Binder edits against an ArsR family transcriptional regulator

The site on this bacterial ArsR family transcriptional regulator poses a problem of mixed chemistry. Its mostly helical surface sets oily isoleucine, valine and phenylalanine side chains beside charged arginine, lysine and glutamate. A binder must fit the nonpolar shapes without stripping water from charges that it cannot pair.

Target sequence: MILDGIFGNVTASRVLLHIFHYNEIHSSAIAKDYDVAVTPIRLQLERFEKVGILVAKQIGRSRVFSFNHKSPFVKPIKEILSIFYNSLSIEEKESIFSTRRRPREKGKPVHERT

Starting design, a 76-residue minibinder: QTLAERGLSPETIEAHELGRSALGFLRKFVETGKNRKNETELERQIREAIEKHLPGQEKAFEEWLKEKEEREKANK

Co-folded model of the target and the binder:
């Protein structure tokens, strides 16, 4: 992905893009979607938590990660992610984000093909 | 003098290294895009977003490090 160059490695790009799409997600779901080991995913999430880009909360037995809106770095990161994300076709998004369905916008049942 | 010799925690040193690496890579990404003959529309949009935020990011990173150093010095 072009994001790998921007964020320094593939794992960083993967976790940020998944959180951008799902708003919050746990490490096993990311690892499953990319068919990779969970340990590198979890370590990258924890690194981003330590530097304040992400926050985590406990939901049942899982830690769920989301963007920390108090971090000054999150708005620029999300802008870059938005540009890349909106470049993906519907088919590409379905291939990448397969663990669960993103809720569609309420009151607008629109299919757009690009 | 290293950041460890200045009294910064290993966590802050790791965060600093990540930030420096990220800023350097963003700068290189912009420079590479400007020098390419056939930049795609997607690459141009991302480059322009980076260029918009890069000066503010460098300043915020420097300020963040100063605040971390002051906070960790006060905790000693």
């Amino acid at each position: 992905m072009i994001l790998d160059g921007i964020f320094g490695n593939v794992t960083a790009s993967r976790v940020l893009l998944h959180i951008f799409h799902y708003n919050e997600i746990h490490s096993s779901a990311i690892a499953k979607d990319y068919d990779v080991a969970v340990t590198p995913i979890r370590l990258q999430l924890e690194r981003f938590e330590k530097v304040g880009i992400l926050v985590a909360k406990q939901i049942g037995r899982s830690r769920v990660f989301s963007f920390n809106h108090k971090s000054p770095f999150v708005k620029p990161i999300k802008e870059i992610l938005s540009i890349f994300y909106n470049s993906l076709s519907i088919e590409e998004k379905e291939s990448i984000f397969s663990t669960r369905r993103r809720p569609r916008e309420k009151g607008k049942p629109v299919h757009e093909r690009t | 003098q290293t950041l460890a010799e200045r009294g910064l925690s290993p966590e802050t040193i790791e965060a600093h290294e990540l930030g420096r690496s990220a800023l350097g890579f963003l700068r290189k990404f912009v420079e590479t895009g400007k020098n390419r003959k056939n930049e795609t529309e997607l690459e141009r949009q991302i480059r322009e977003a980076i260029e918009k935020h890069l000066p503010g990011q460098e300043k915020a990173f420097e300020e963040w490090l100063k605040e971390k150093e002051e906070r960790e010095k006060a905790n000693k």

All structures and binding verdicts here come from computed models of the interface, and none has been checked by experiment. Each mutant is made from the running best, initially the starting design, and compared with it. Edits always refer to binder residues.

1. Problem: Choose one label for the predicted effect of A60L: beneficial, detrimental or neutral. Solution: Neutral, and the edit is not kept. A60, in binder helix 2, has no steady contact with the target, whereas the longer leucine reaches target P72. Leucine suits a nonpolar proline ring, but this added contact brings no evident advantage.

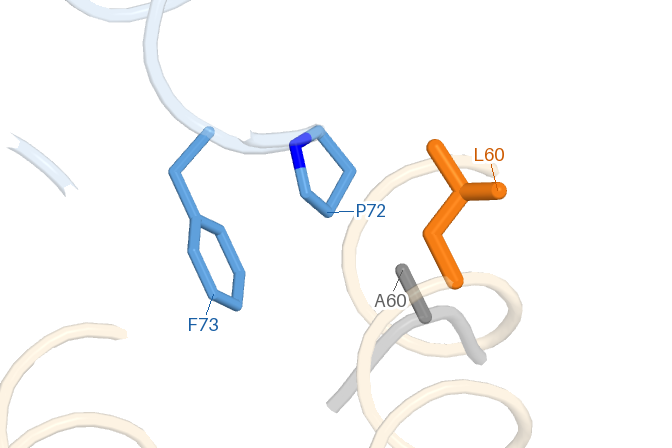
A60L beside target P72 and F73, with the old side chain in gray, the new one in orange and target residues in blue. In every panel, a dashed line is a polar contact in that particular model; only those that persist from model to model count as bonds in the text.

2. Problem: Is the F29I/I50L mutant expected to keep, gain or lose binding? Solution: It is likely to lose binding and is set aside. Binder F29 in helix 1 rests against target I2 and I6, and binder I50 in helix 2 against target I6 and I80. The mutant cannot be placed reliably on the target. Both replacements are nonpolar, which suggests that shape matters at one or both positions.

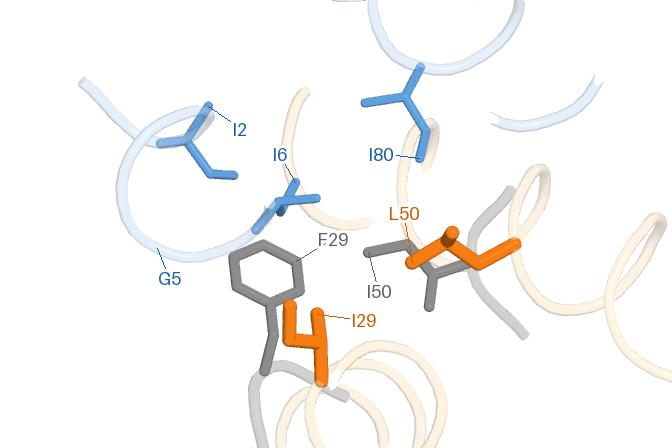
F29I/I50L with target I2, G5, I6 and I80.

3. Problem: Does F29V/I50V compromise predicted recognition of the target? Solution: Yes, modelled recognition suffers, so F29 and I50 stay. The model settles on no dependable arrangement for this mutant. Valine is smaller than either original residue and may leave target I2, I6 and I80 poorly covered, though the two edits cannot be judged separately.

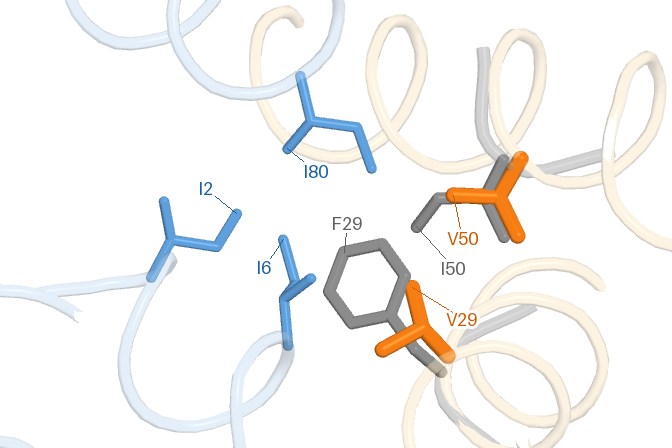
F29V/I50V overlaid on the earlier design's pose, with target I2, I6 and I80.

4. Problem: Where does E43W stand relative to the running best in predicted binding? Solution: Behind it, and the edit is dropped. Binder E43 in helix 2 lies against target I2, presumably through the nonpolar stem of its side chain. Tryptophan might seem a natural partner for isoleucine, but the mutant's placement is uncertain. The large ring may not fit here.

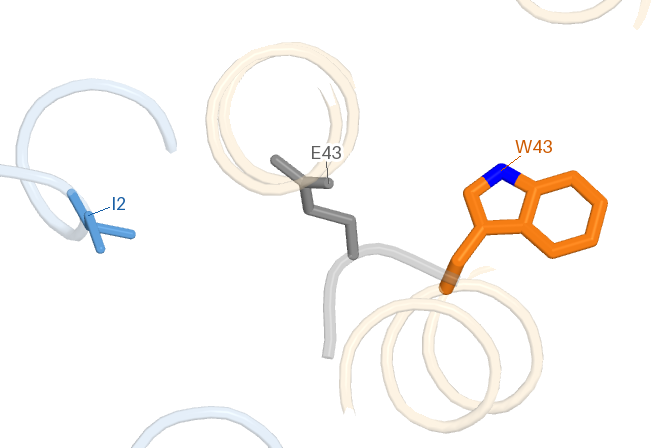
E43W beside target I2.

5. Problem: True or false: compared with the running best, L18D/K52H changes predicted binding very little. Solution: False; predicted binding deteriorates, and neither edit is kept. Binder L18 in helix 1 grazes target R47 and V51, while binder K52 in helix 2 forms a salt bridge with target E79. No trustworthy complex emerges for the mutant. A charge near the valine or loss of the bridge could each be responsible.

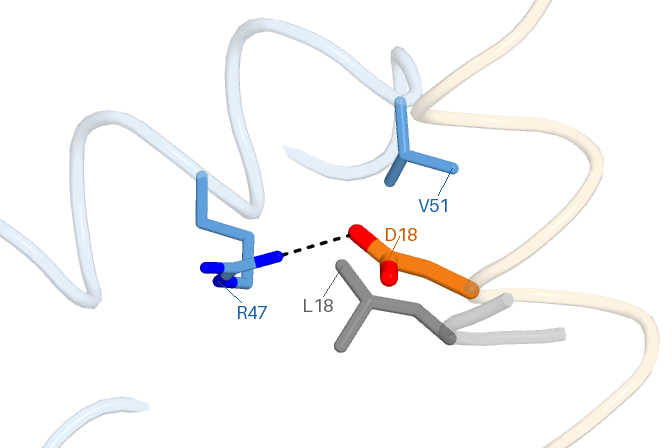
L18D with target R47 and V51.

6. Problem: Is L18V/Q45I predicted to be beneficial, detrimental or neutral? Solution: Detrimental, so the running best stands. Binder L18 makes only light contact with target R47 and V51, as does binder Q45 in helix 2 with target I83. The new contacts cannot be read with confidence. Both replacements branch close to the backbone, which can be awkward in a helix, but that explanation is tentative.

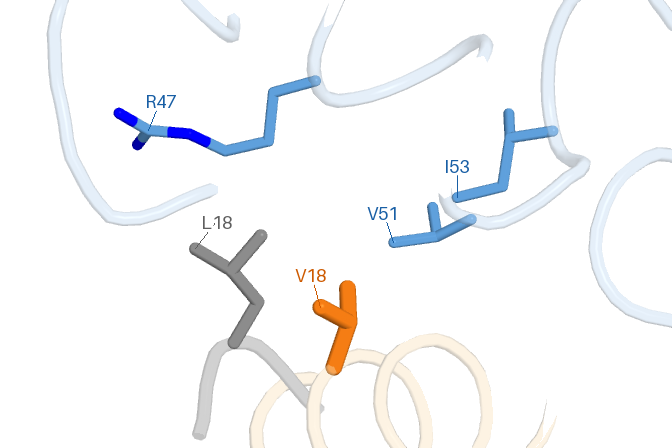
L18V with target R47, V51 and I53.

7. Problem: Should the Q45M mutant be expected to keep, gain or lose binding? Solution: It is expected to lose binding, and Q45 stays. Methionine offers a flexible, nonpolar partner for target I83, which the glutamine only brushes. Yet the mutant has no reliable docked position, and the original light contact does not explain the loss.

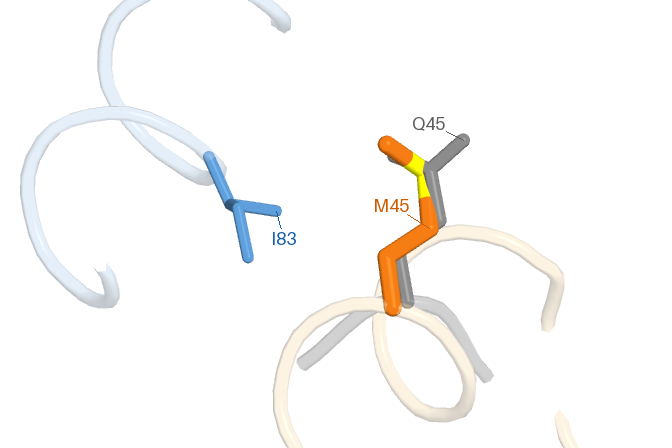
Q45M beside target I83.

8. Problem: In the model, does E43R compromise recognition of the target? Solution: Yes, predicted recognition is compromised, and E43 is retained. The edit reverses the charge of a residue touching target I2 and leaves the binding geometry unresolved. Arginine and tryptophan are both larger than glutamate and both lack its negative charge, so either size or charge could underlie the two results.

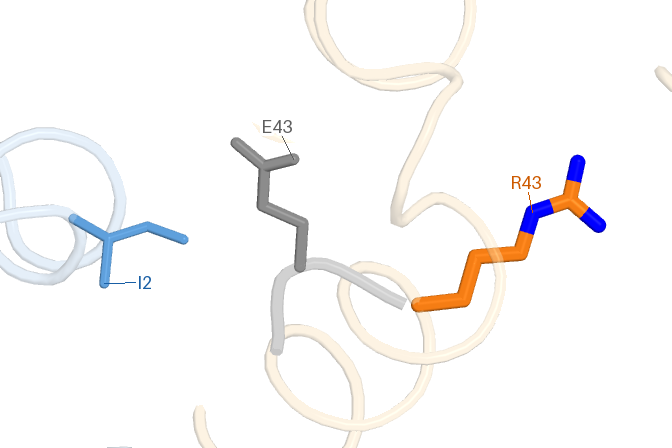
E43R overlaid on the earlier design's pose, with target I2.

9. Problem: In computed binding, is Q45I ahead of, behind or level with the running best? Solution: Behind, so it is not carried forward. The glutamine's glancing contact with target I83 gives way to an uncertain complex. This edit alone could account for mutant 6, leaving the effect of L18V unknown. Since unbranched methionine also fares worse, the position may prefer a polar residue.

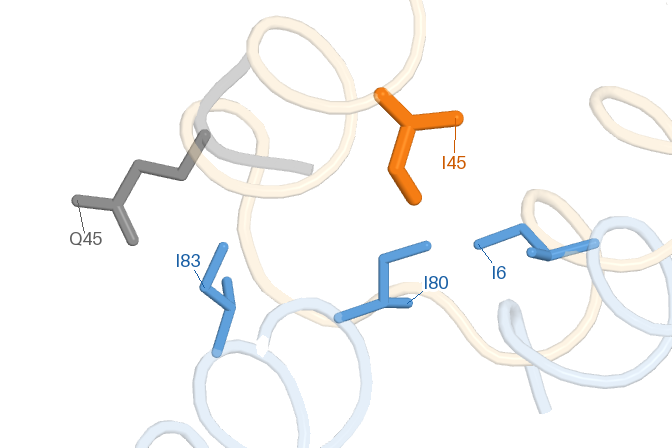
Q45I overlaid on the earlier design's pose, with target I6, I80 and I83.

10. Problem: True or false: E11P/F61Y leaves predicted binding much as it is. Solution: False; binding is predicted to weaken, and the pair is dropped. Binder E11 in helix 1 leans on target K50, and binder F61 in helix 2 just reaches target F73. The mutant's placement is unreliable. Proline may disturb the first helix, or the tyrosine hydroxyl may be poorly accommodated.

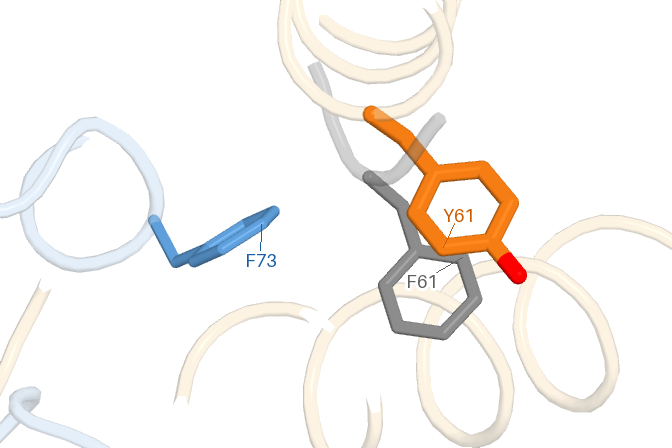
F61Y beside target F73.

11. Problem: Which label fits the predicted effect of Q57M: beneficial, detrimental or neutral? Solution: Beneficial, by a large margin, and this mutant becomes the running best. Binder position 57 in helix 2 meets target F73 and P76 both before and after. Methionine probably covers those nonpolar rings without the cost of burying a polar amide. Elsewhere, binder E14 shifts its salt bridge from target R47 to target K50.

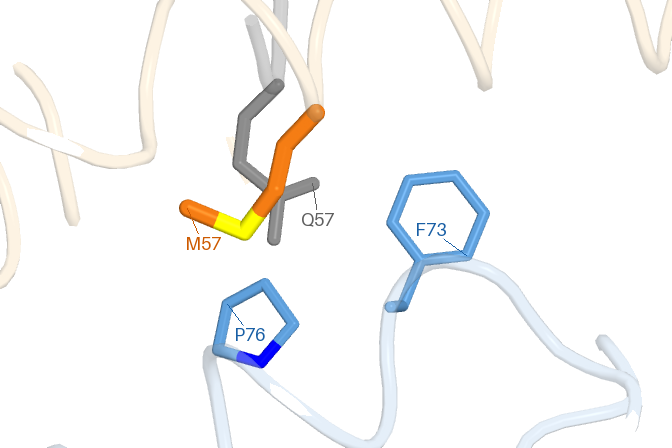
Q57M with target F73 and P76.

12. Problem: Is A22L/F25H expected to keep, gain or lose binding? Solution: It is likely to gain binding, and both edits join Q57M in the running best. In binder helix 1, A22 has no steady target partner, whereas L22 reaches target F7 and F73. Binder F25 by now lies against target G8; H25 keeps that contact and adds target F7. Binder L23 also gains contact with target F73. Fuller coverage of the two phenylalanines plausibly helps, although neither edit can be credited alone.

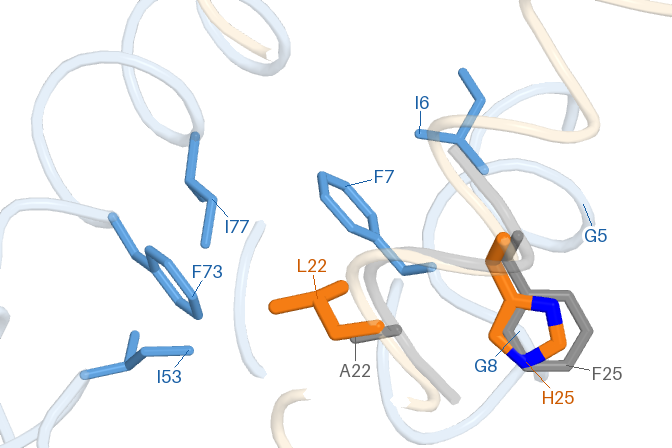
A22L/F25H with target residues including I6, F7, G8 and F73.

13. Problem: Does I46Y/M57H compromise modelled recognition of the target? Solution: Yes, predicted recognition is far poorer, and both edits are discarded. In helix 2, binder I46 nestles among target I2, I6 and I83, while binder M57 covers target F73 and P76. No dependable complex is obtained after the edits. Putting rigid, more polar rings into two nonpolar patches may spoil the fit at either or both.

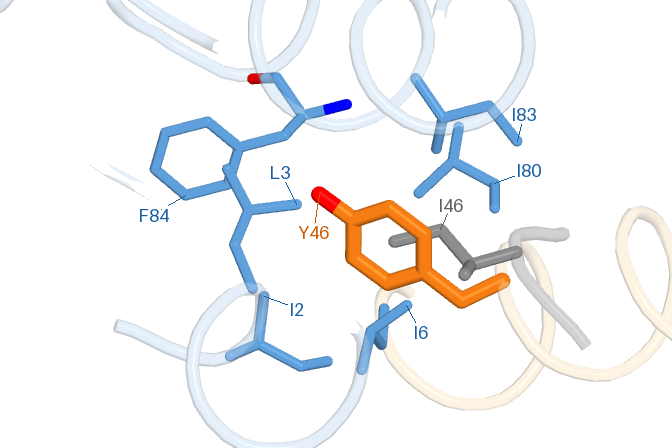
I46Y with target residues including I2, I6, I80 and I83.

14. Problem: Where does A15V/L23Y stand against the running best in expected binding? Solution: Far behind, so neither edit is kept. In helix 1, binder A15 skims target K50 and V51, and valine makes firmer contact with that lysine. Binder W64 also gains contact with target V51. However, binder L23 rests on target F73, while Y23 has no steady partner. That loss may outweigh the additions, though the valine could also contribute to the decline.

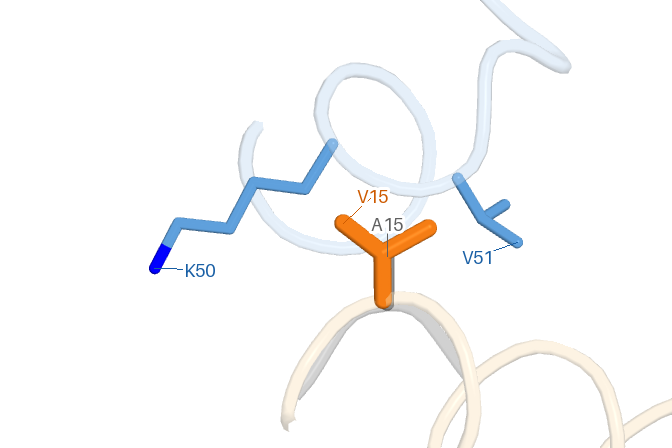
A15V with target K50 and V51.

15. Problem: True or false: G19A/K76Q changes predicted binding very little. Solution: True, and the running best is unchanged. Binder G19 in helix 1 lightly touches target V51, while the alanine sits against target F73. Binder position 76, in a loop at the chain's end, has no steady target contact as either lysine or glutamine. The added methyl contact brings no clear net benefit in this pairing.

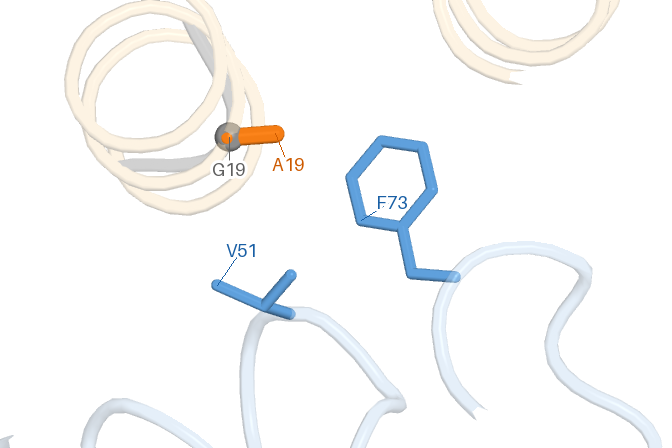
G19A with target V51 and F73.

16. Problem: Label the computed effect of L18D/L23V as beneficial, detrimental or neutral. Solution: Detrimental, and both leucines stay. Binder L18 now lies against target R47 and V51, but aspartate keeps only the arginine contact. The shorter V23 gives up target F73. Binder L22 also loses that ring, and binder E14 loses its bridge to target K50. New contacts from binder A15 to target K50 and binder L26 to target F7 apparently do not compensate.

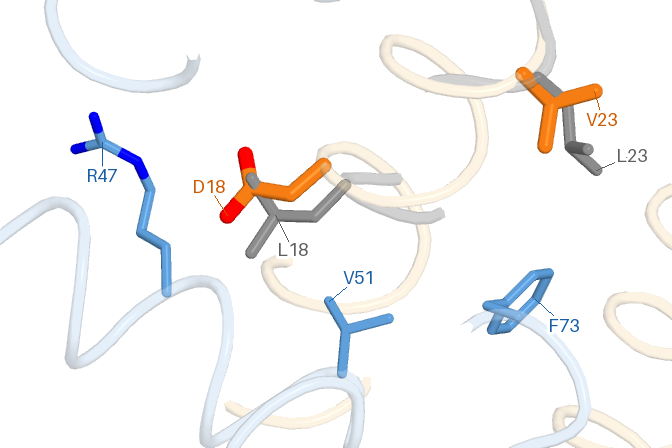
L18D/L23V with target R47, V51 and F73.

17. Problem: Is the A15L/L26A mutant predicted to keep, gain or lose binding? Solution: It is predicted to lose binding and is set aside. L15 presses on target K50 and V51, which alanine only skims. Binder L26 in helix 1 grazes target I6 and I80, and A26 grazes only the former. Binder H25 and I50 gain contact with target I6, but binder L22 and L23 both leave target F73, and binder E14 loses its bridge to target K50. The pattern suggests an unfavorable shift of helix 1.

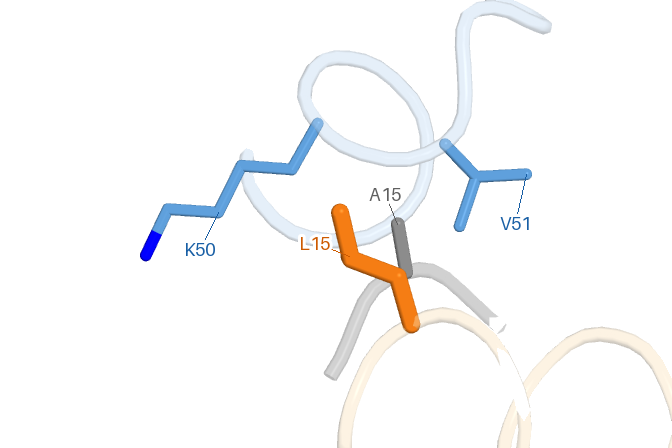
A15L with target K50 and V51.

18. Problem: Does G19A/F61H compromise predicted recognition of the target? Solution: No, modelled recognition improves, and both edits enter the running best. A19 again trades a faint touch on target V51 for contact with target F73. Binder position 61 lies against that same ring as either phenylalanine or histidine. The neutral result of mutant 15 points toward F61H or its combination with G19A, but F61H is not tested alone, and the contacts do not show why histidine would help.

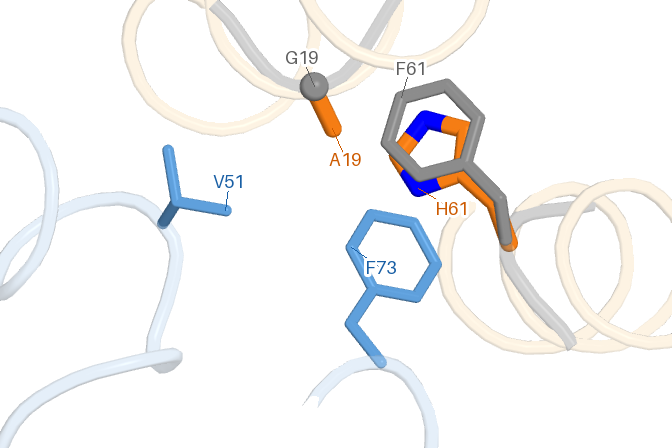
G19A/F61H with target V51 and F73.

19. Problem: Where does L22H/K52N stand relative to the running best in predicted binding? Solution: About level, and the edits are not adopted. Binder L22 contacts target F7 and F73, whereas H22 meets target F48 and V51. N52 gives up the lysine's salt bridge to target E79, and binder L26 loses contact with target I6. The new histidine contacts may offset these losses, or the lost contacts may matter little.

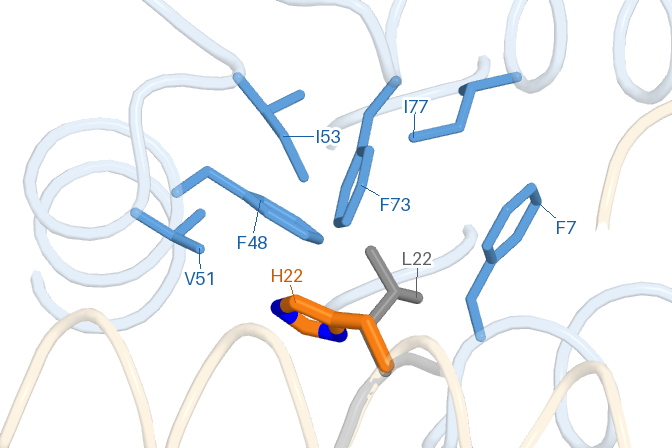
L22H with target residues including F7, F48, V51 and F73.

The overall best design is mutant 18, which carries G19A/A22L/F25H/Q57M/F61H. Its predicted binding is far better than that of the start, and its interface is modelled with confidence.

Final sequence: QTLAERGLSPETIEAHELARSLLGHLRKFVETGKNRKNETELERQIREAIEKHLPGMEKAHEEWLKEKEEREKANK

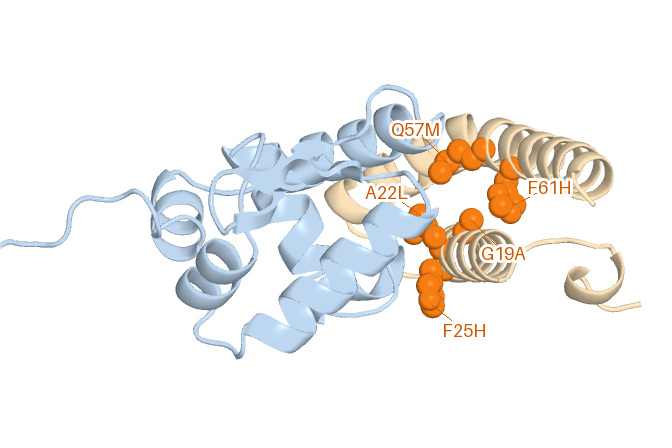
The whole final complex, with the target in pale blue, the binder in pale orange and the side chains that differ from the start as orange spheres.

The predictions favor a binder that covers two nonpolar areas of this target. Around target F73 gather binder A19, L22, L23, M57 and H61, with M57 also covering target P76 and binder L22 and H25 reaching target F7. The clearest single preference is for flexible, nonpolar methionine over glutamine at position 57. Alanine at 19, leucine at 22 and histidines at 25 and 61 are supported only as parts of paired edits. The other area, formed by target I2, I6, I80 and I83, is covered by binder L26, F29, L42, I46 and I50. Paired edits there suggest keeping the aromatic ring at 29 and the isoleucines at 46 and 50.

Among the charged residues, binder E14 pairs with target K50, and binder L18 spans target R47, K50 and V51. Target E79 takes a hydrogen bond from binder H53 and a salt bridge from binder K52, although that bridge appears dispensable in one pairing. The predictions favor leaving binder E43 and Q45 alone, avoiding tryptophan or arginine at the first and methionine or isoleucine at the second. They also disfavor combinations that pull binder L23 away from target F73, even when new contacts appear elsewhere.